Designing a minibinder against a Caudoviricetes coil containing protein

Target, a coil containing protein from unclassified Caudoviricetes: MAHIKGDYNGEWFNLNAESGITTGTAMKLQNQGTYRVVLQESTTEPLQSDWSGEFMTSLLEEEPSKIITEGSATIWARSSVNSTVSIFAQEI

Starting binder: SRPEWLEGLQGFLRIAQENAEQNFRALEGKSPAERRRILEQQARAAAVPIEVIRARIAAVSDPADRRLLERALEVFERHHERLMRELQ

The two are predicted to dock like this:
Amino acid sequence: MAHIKGDYNGEWFNLNAESGITTGTAMKLQNQGTYRVVLQESTTEPLQSDWSGEFMTSLLEEEPSKIITEGSATIWARSSVNSTVSIFAQEI
Amino acid sequence: SRPEWLEGLQGFLRIAQENAEQNFRALEGKSPAERRRILEQQARAAAVPIEVIRARIAAVSDPADRRLLERALEVFERHHERLMRELQ
């Protein structure tokens, strides 16, 4: 398991690389930060203008967690607001 | 039974306070113009969880849950107040 904490300047970052969890590993993600996080499964880094994907709400809202199934491509993440992020990641 | 957002909230409030400090430290490396732009974005977005917490306090019947939500409100209101101070 891992806890991703950092400042990514509001840009996409490679969640697998930052967590140390190998691409394709099933995992549970939970957003523990103040602001929503957008998730996109992609073999390449999404463009800065690309806001598509699913999102994890703050813990106070309905959907702070997502399950990533085994065999996924790289998971890219991005804070909805330029802020530091806090994401819990656990292999399942 | 309790929803996920309420379960474990006390532990997450401590994490939220730590994240706030890290966030303000990260701003120290930004130019004054960029810092202001970022703070304005954060301040607008930070109002959302405050409104959610207030609505949940109004709806909750369990006293222990209400106390936890009131503590959450204090944490998030304090964070929002600090964002506003940093903009001045």

Every structure and outcome here was predicted by computer, and no binding was measured.

1. N19D and N23Q, both in the binder's first helix, sharply lowered predicted affinity. Asn19 had hydrogen-bonded to the target's Gln32 backbone and Ser86, while Asn23 only grazed target Ser83 and Thr84. Aspartate cannot donate a hydrogen bond as asparagine does, which may have mattered, but the design had no reliable pose and the swaps' effects could not be separated.

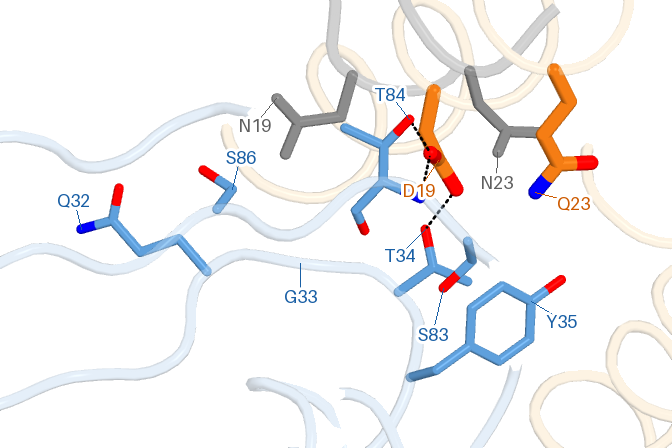
N19D and N23Q near target Gln32, Ser83, Thr84 and Ser86, with old side chains gray, new ones orange and target residues blue. These views use one predicted model apiece and draw its polar contacts as dashes; the discussion ignores those that don't recur across predictions.

2. With F12Y, in helix 1, the modelled interface improved. Phe12 had rested against the target's Gln30, Gln32 and Leu59. Tyrosine kept the Leu59 packing and hydrogen-bonded to Gln30, so a ring with a hydroxyl seemed to suit this partly polar surface. Binder Trp5 also gained contact with target Glu61, Glu62 and Pro64, though some contacts elsewhere lapsed. This design became the parent sequence.

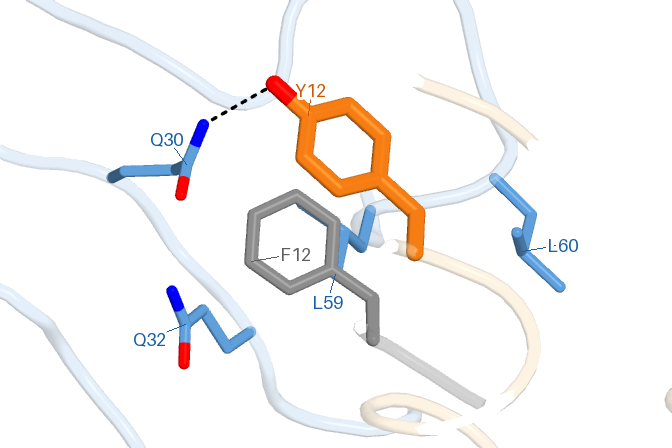
F12Y with target Gln30, Gln32, Leu59 and Leu60.

3. Q42F, in helix 2, sent computed binding steeply down. Gln42 had packed against target Tyr35, bonded to it through its own backbone, and hydrogen-bonded to the backbone of target Asn82. Phenylalanine is bulkier and lacks the side-chain amide, which probably explained why no dependable pose emerged.

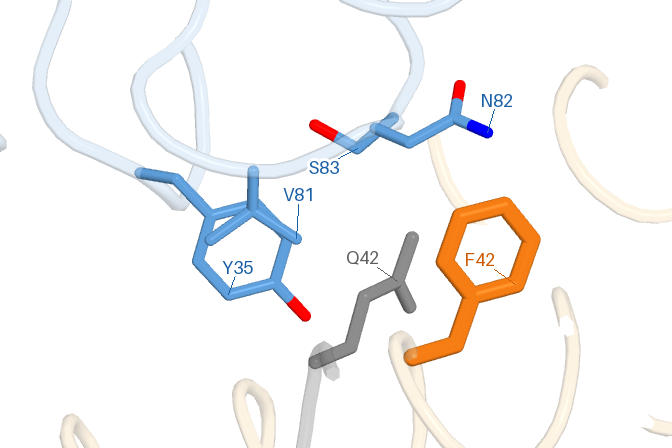
Q42F with target Tyr35, Val81, Asn82 and Ser83.

4. Under A26E and K30I, the modelled interface deteriorated badly. Ala26, in helix 1, had lain close to target Asp7, and Lys30, in the following loop, had formed a salt bridge with Asp7 and a hydrogen bond with target Asn9. Adding an acid near Asp7 or removing its positive partner could each explain the lack of a trustworthy pose.

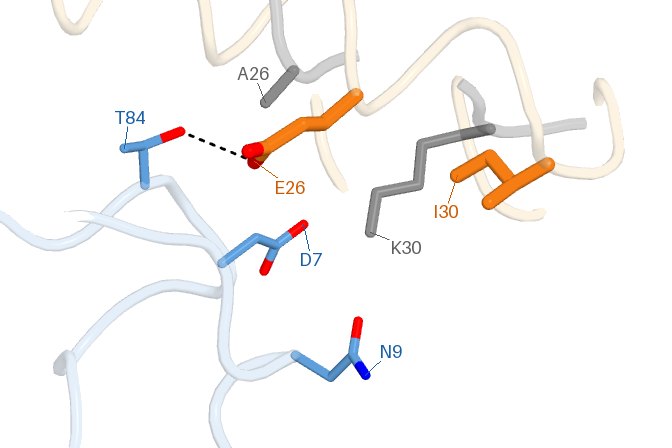
A26E and K30I with target Asp7, Asn9 and Thr84.

5. Predicted affinity was far lower with E34Y, in helix 2. Glu34 had only brushed target Asn82, yet the tyrosine design could not be placed with confidence. So faint a contact did not explain the loss.

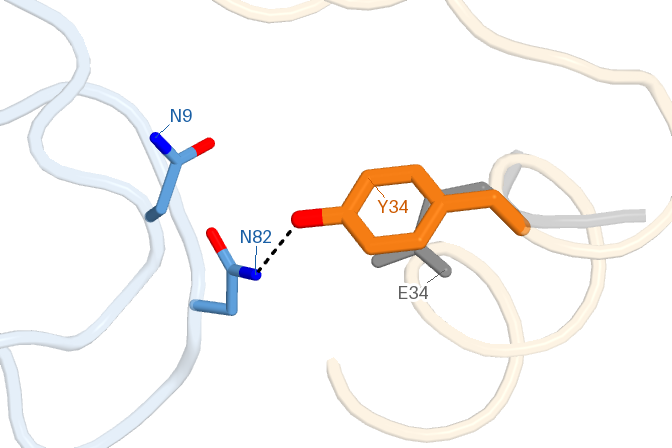
E34Y with target Asn9 and Asn82.

6. I15A, in helix 1, brought computed binding down. Ile15 had packed against the target's Gln32 and Leu59, whereas alanine scarcely reached Gln32, suggesting that the position needed a larger nonpolar group. Binder Tyr12 and Asn19 picked up contacts, but Trp5 lost its packing along target Leu60 to Glu62.

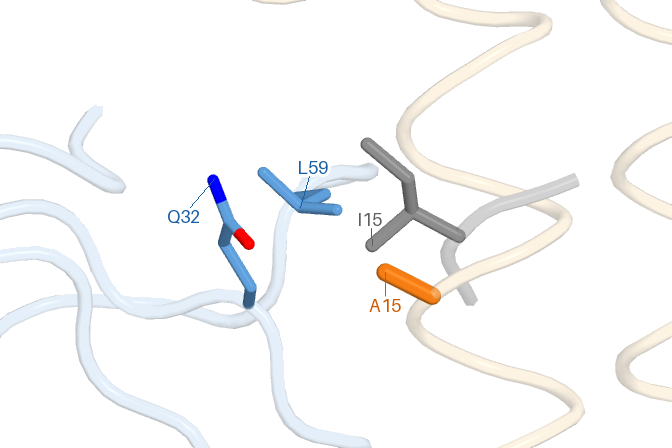
I15A with target Gln32 and Leu59.

7. G8N, also in helix 1, raised predicted affinity. Neither glycine nor asparagine touched the target consistently, so contacts offered no explanation, although replacing a flexible glycine may have steadied the helix. The swap joined F12Y in the parent sequence.

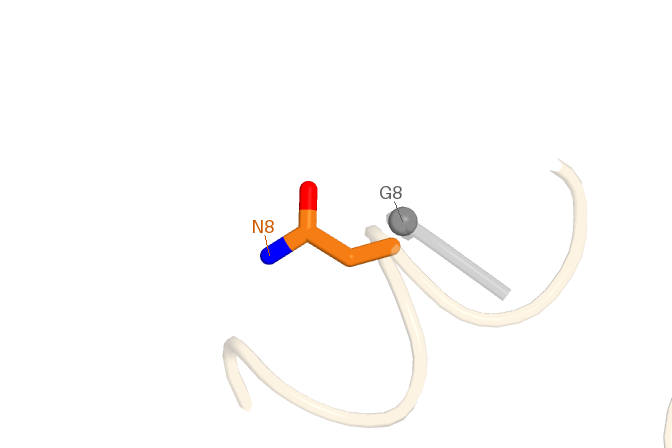
G8N, with no target residue near enough to draw.

8. The modelled interface deteriorated with R56K, in helix 2. Arg56 had packed against target Glu62 and formed a salt bridge with it; the shorter lysine instead hydrogen-bonded to the backbone of target Leu60. Binder Trp5 also lost its bonds to the target's Leu59 and Glu61 backbone. Keeping the charge did not preserve the arrangement, and the cost may have come from this wider change.

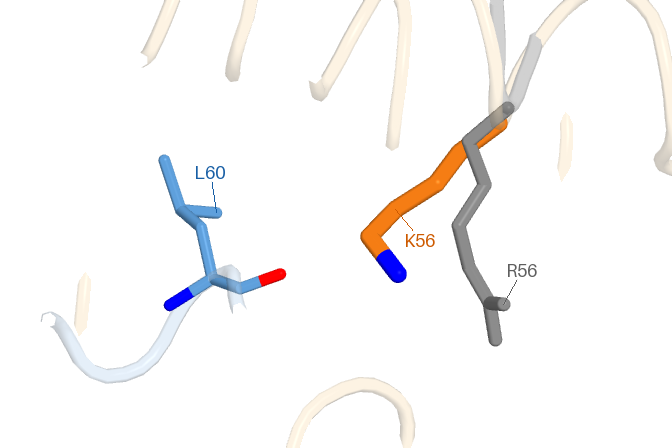
R56K with target Leu60, the parent binder superposed on the variant's pose.

9. Computed binding went up with I15L in helix 1 and P49Q in helix 2. Leu15 retained isoleucine's packing on target Gln32, though not on Leu59. Pro49 had leaned on target Glu61, while Gln49 hydrogen-bonded to target Ser58 and packed against Leu60. Binder Asn8 and Tyr12 gained contact with target Leu59 and Leu60 respectively, and binder Glu18 formed a salt bridge with target Lys5, as Trp5 lost its hold on that leucine loop. Removing a proline may also have relaxed helix 2, but neither swap could be credited alone. Both entered the parent sequence.

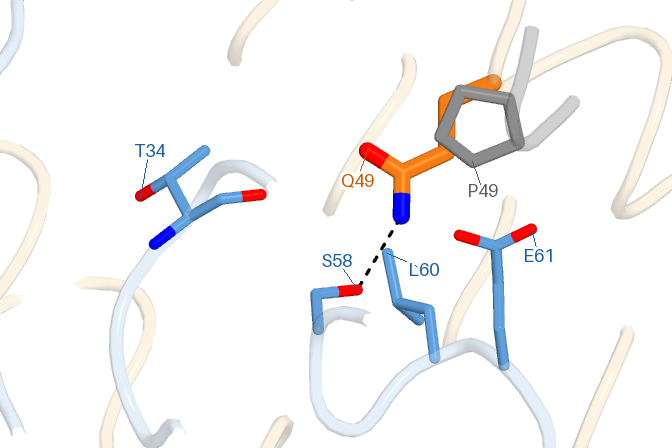
P49Q with target Thr34, Ser58, Leu60 and Glu61.

10. E18L in helix 1 and L83T in helix 3 made predicted affinity much lower. Leucine could not replace Glu18's salt bridge to target Lys5. Leu83 had hardly met target Tyr35, but threonine might have weakened the binder's own helical packing. No reliable pose was found, and either swap could have been responsible.

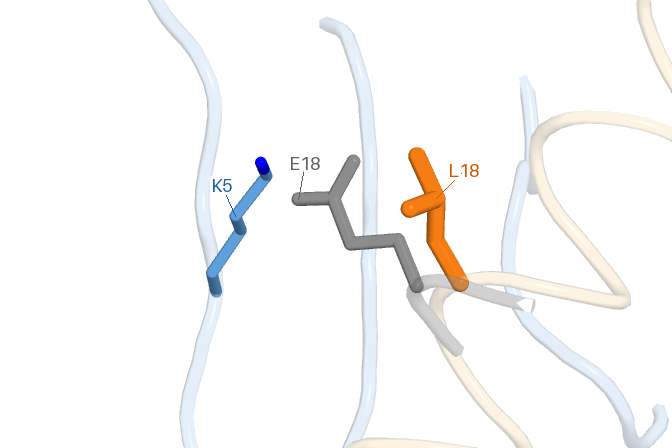
E18L with target Lys5, the variant superposed on the parent's pose.

11. W5Y in helix 1, paired with Q41F in helix 2, caused a large deterioration of the modelled interface. Trp5 had only skimmed target Glu62, whereas Gln41 had packed on target Val81 and hydrogen-bonded to the Asn82 backbone. Losing that bond was a plausible reason for the uncertain pose, although this pair could not establish it.

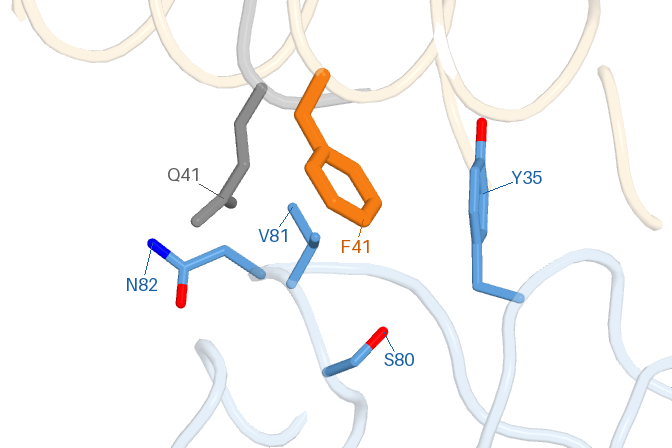
Q41F with target Tyr35, Ser80, Val81 and Asn82.

12. After N23L, in helix 1, computed binding fell a long way. Asn23 had made only glancing contact with target Ser83 and Thr84, and leucine made no lasting contact. The binder shifted: its Trp5 gained packing on target Leu59 and Leu60, while its Leu15 and Asn19 left target Gln32 and its Ala26 left target Asp7. Asparagine may have helped to seat the helix.

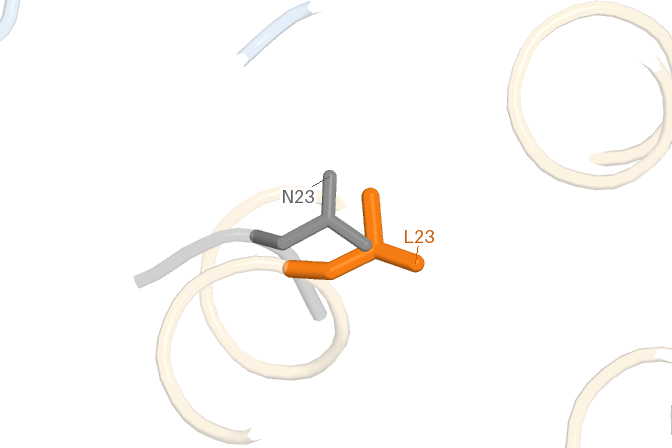
N23L, with the parent binder superposed on the variant's pose and no target residue near enough to draw.

13. Predicted affinity was lower with N8D in helix 1 and Q41E in helix 2. Asn8 had packed against the target's Leu59 and Pro64, but aspartate did not stay in contact. Glu41 still touched target Val81 but lost glutamine's bond to the Asn82 backbone, as might be expected without an amide donor. The salt bridge from binder Glu18 to target Lys5 also disappeared. The cost could not be assigned to either new acid.

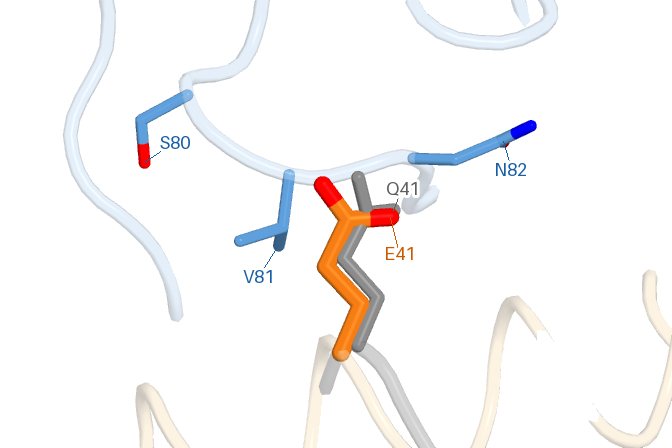
Q41E with target Ser80, Val81 and Asn82.

14. Combining E34Y and R56K in helix 2 drove computed binding far down. Glu34 had just grazed target Asn9, while Arg56 had bonded to the target's Leu60 backbone and paired with Glu62. No credible pose remained, echoing design 5, where E34Y alone had done the same to an earlier parent sequence.

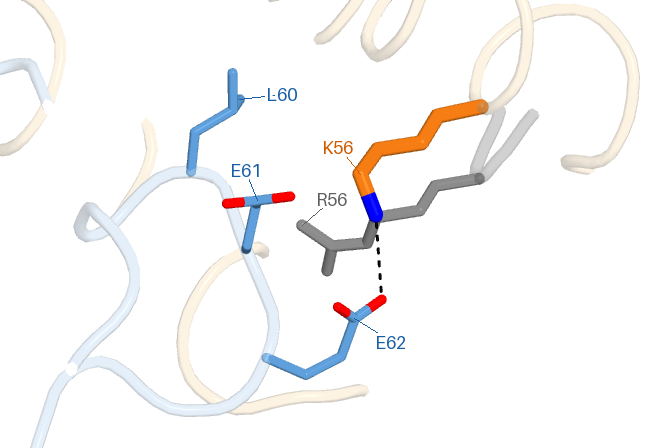
R56K with target Leu60, Glu61 and Glu62.

15. R56E, in helix 2, left predicted affinity essentially unchanged. Glutamate made no persistent contact, giving up arginine's hydrogen bond to target Leu60 and its salt bridge to Glu62. Those interactions therefore seemed dispensable here, and the contacts did not explain why lysine had been costly in design 8. The parent sequence was retained.

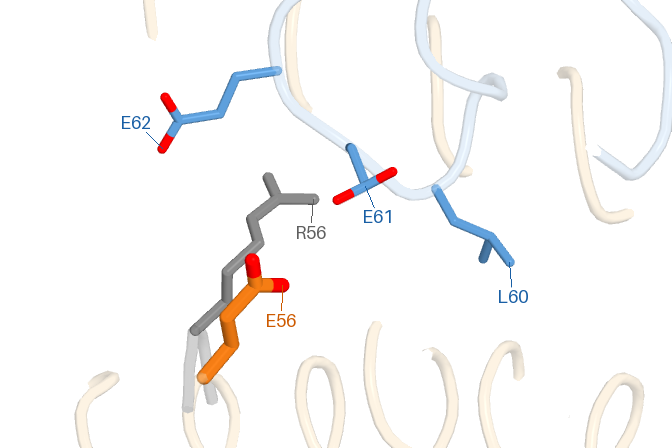
R56E with target Leu60, Glu61 and Glu62.

16. The modelled interface deteriorated greatly with E34T, in helix 2. Glutamate's faint touch on target Asn9 vanished. Farther away, binder Asn8, Tyr12 and Leu15 lost packing on target Leu59, Leu60 and Gln32 respectively, as Trp5 gained contacts. Since tyrosine had also been costly, Glu34 may have acted indirectly, through its charge or by stabilizing its helix.

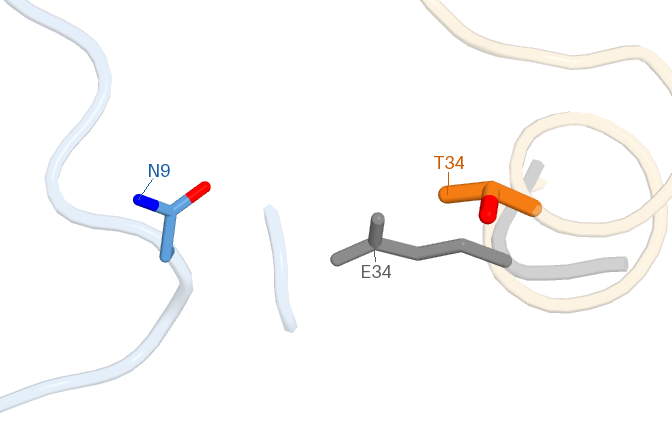
E34T with target Asn9.

17. Q41F on its own, in helix 2, produced a large drop in computed binding. Gln41 had contacted the target's Val81 and Asn82 backbone, and with phenylalanine the pose was unresolved. This swap was thus sufficient to account for design 11. Together with the glutamate of design 13, it suggested a need for the neutral amide.

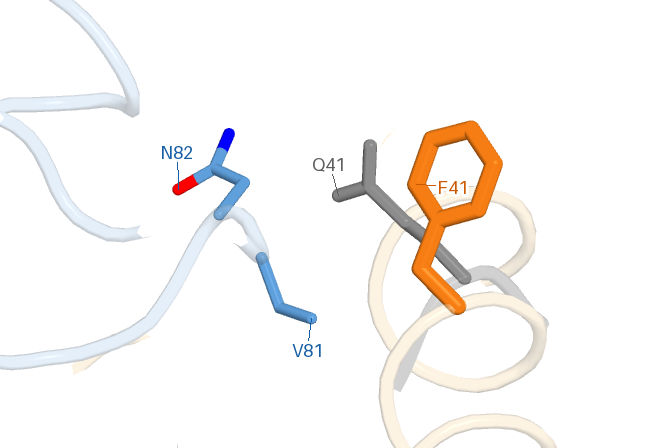
Q41F with target Val81 and Asn82.

18. With N23T, in helix 1, predicted affinity was far lower. Threonine lost asparagine's light contact with target Ser83 and Thr84, and the binder shifted as it had with leucine, giving up contacts with target Gln32 and Asp7. Polarity alone was apparently insufficient, though such light contacts did not explain the sensitivity.

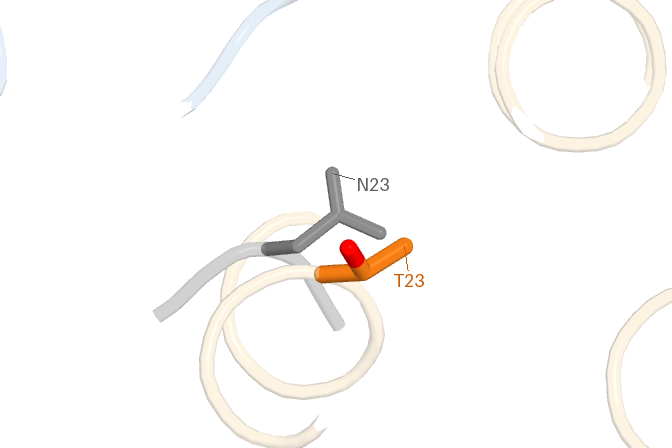
N23T, with the parent binder superposed on the variant's pose and no target residue near enough to draw.

The best binder was design 9, carrying G8N, F12Y, I15L and P49Q. Its modelled interface was confidently placed and greatly improved over the start.

Final sequence: SRPEWLENLQGYLRLAQENAEQNFRALEGKSPAERRRILEQQARAAAVQIEVIRARIAAVSDPADRRLLERALEVFERHHERLMRELQ

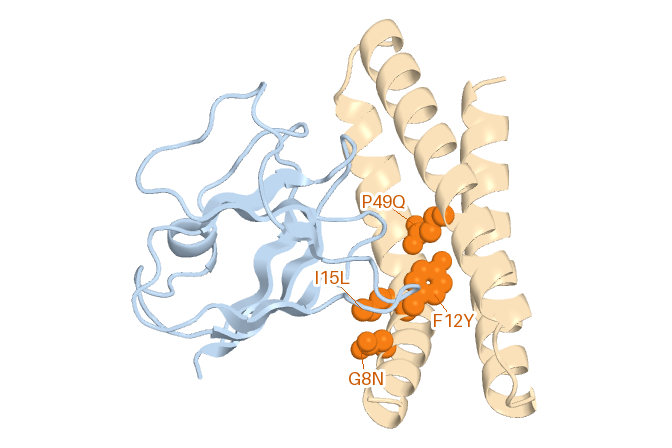
The final complex, with the target pale blue, the binder pale orange and side chains that differ from the start as orange spheres.

The predictions favored covering the target's Leu59 and Leu60, chiefly with the binder's nonpolar and aromatic Leu9, Tyr12, Ile53 and Phe76, joined by Asn8 and Gln49. A sizeable aliphatic side chain at binder position 15 suited target Gln32. Around this patch, they favored neutral amides: Asn19 at the target's Gln32 backbone, Gln49 at Ser58, and Gln41 and Gln42 at the Asn82 backbone, beside Val81 and Tyr35. Binder Glu18 and Lys30 complemented target Lys5 and Asp7, although each was changed only alongside another swap.

The predictions disfavored phenylalanine at binder position 41 or 42, alanine at 15, and lysine at 56, even though glutamate was tolerated there. They also favored keeping the binder's Asn23 and Glu34, which hardly touched the target yet tolerated none of the replacements tried.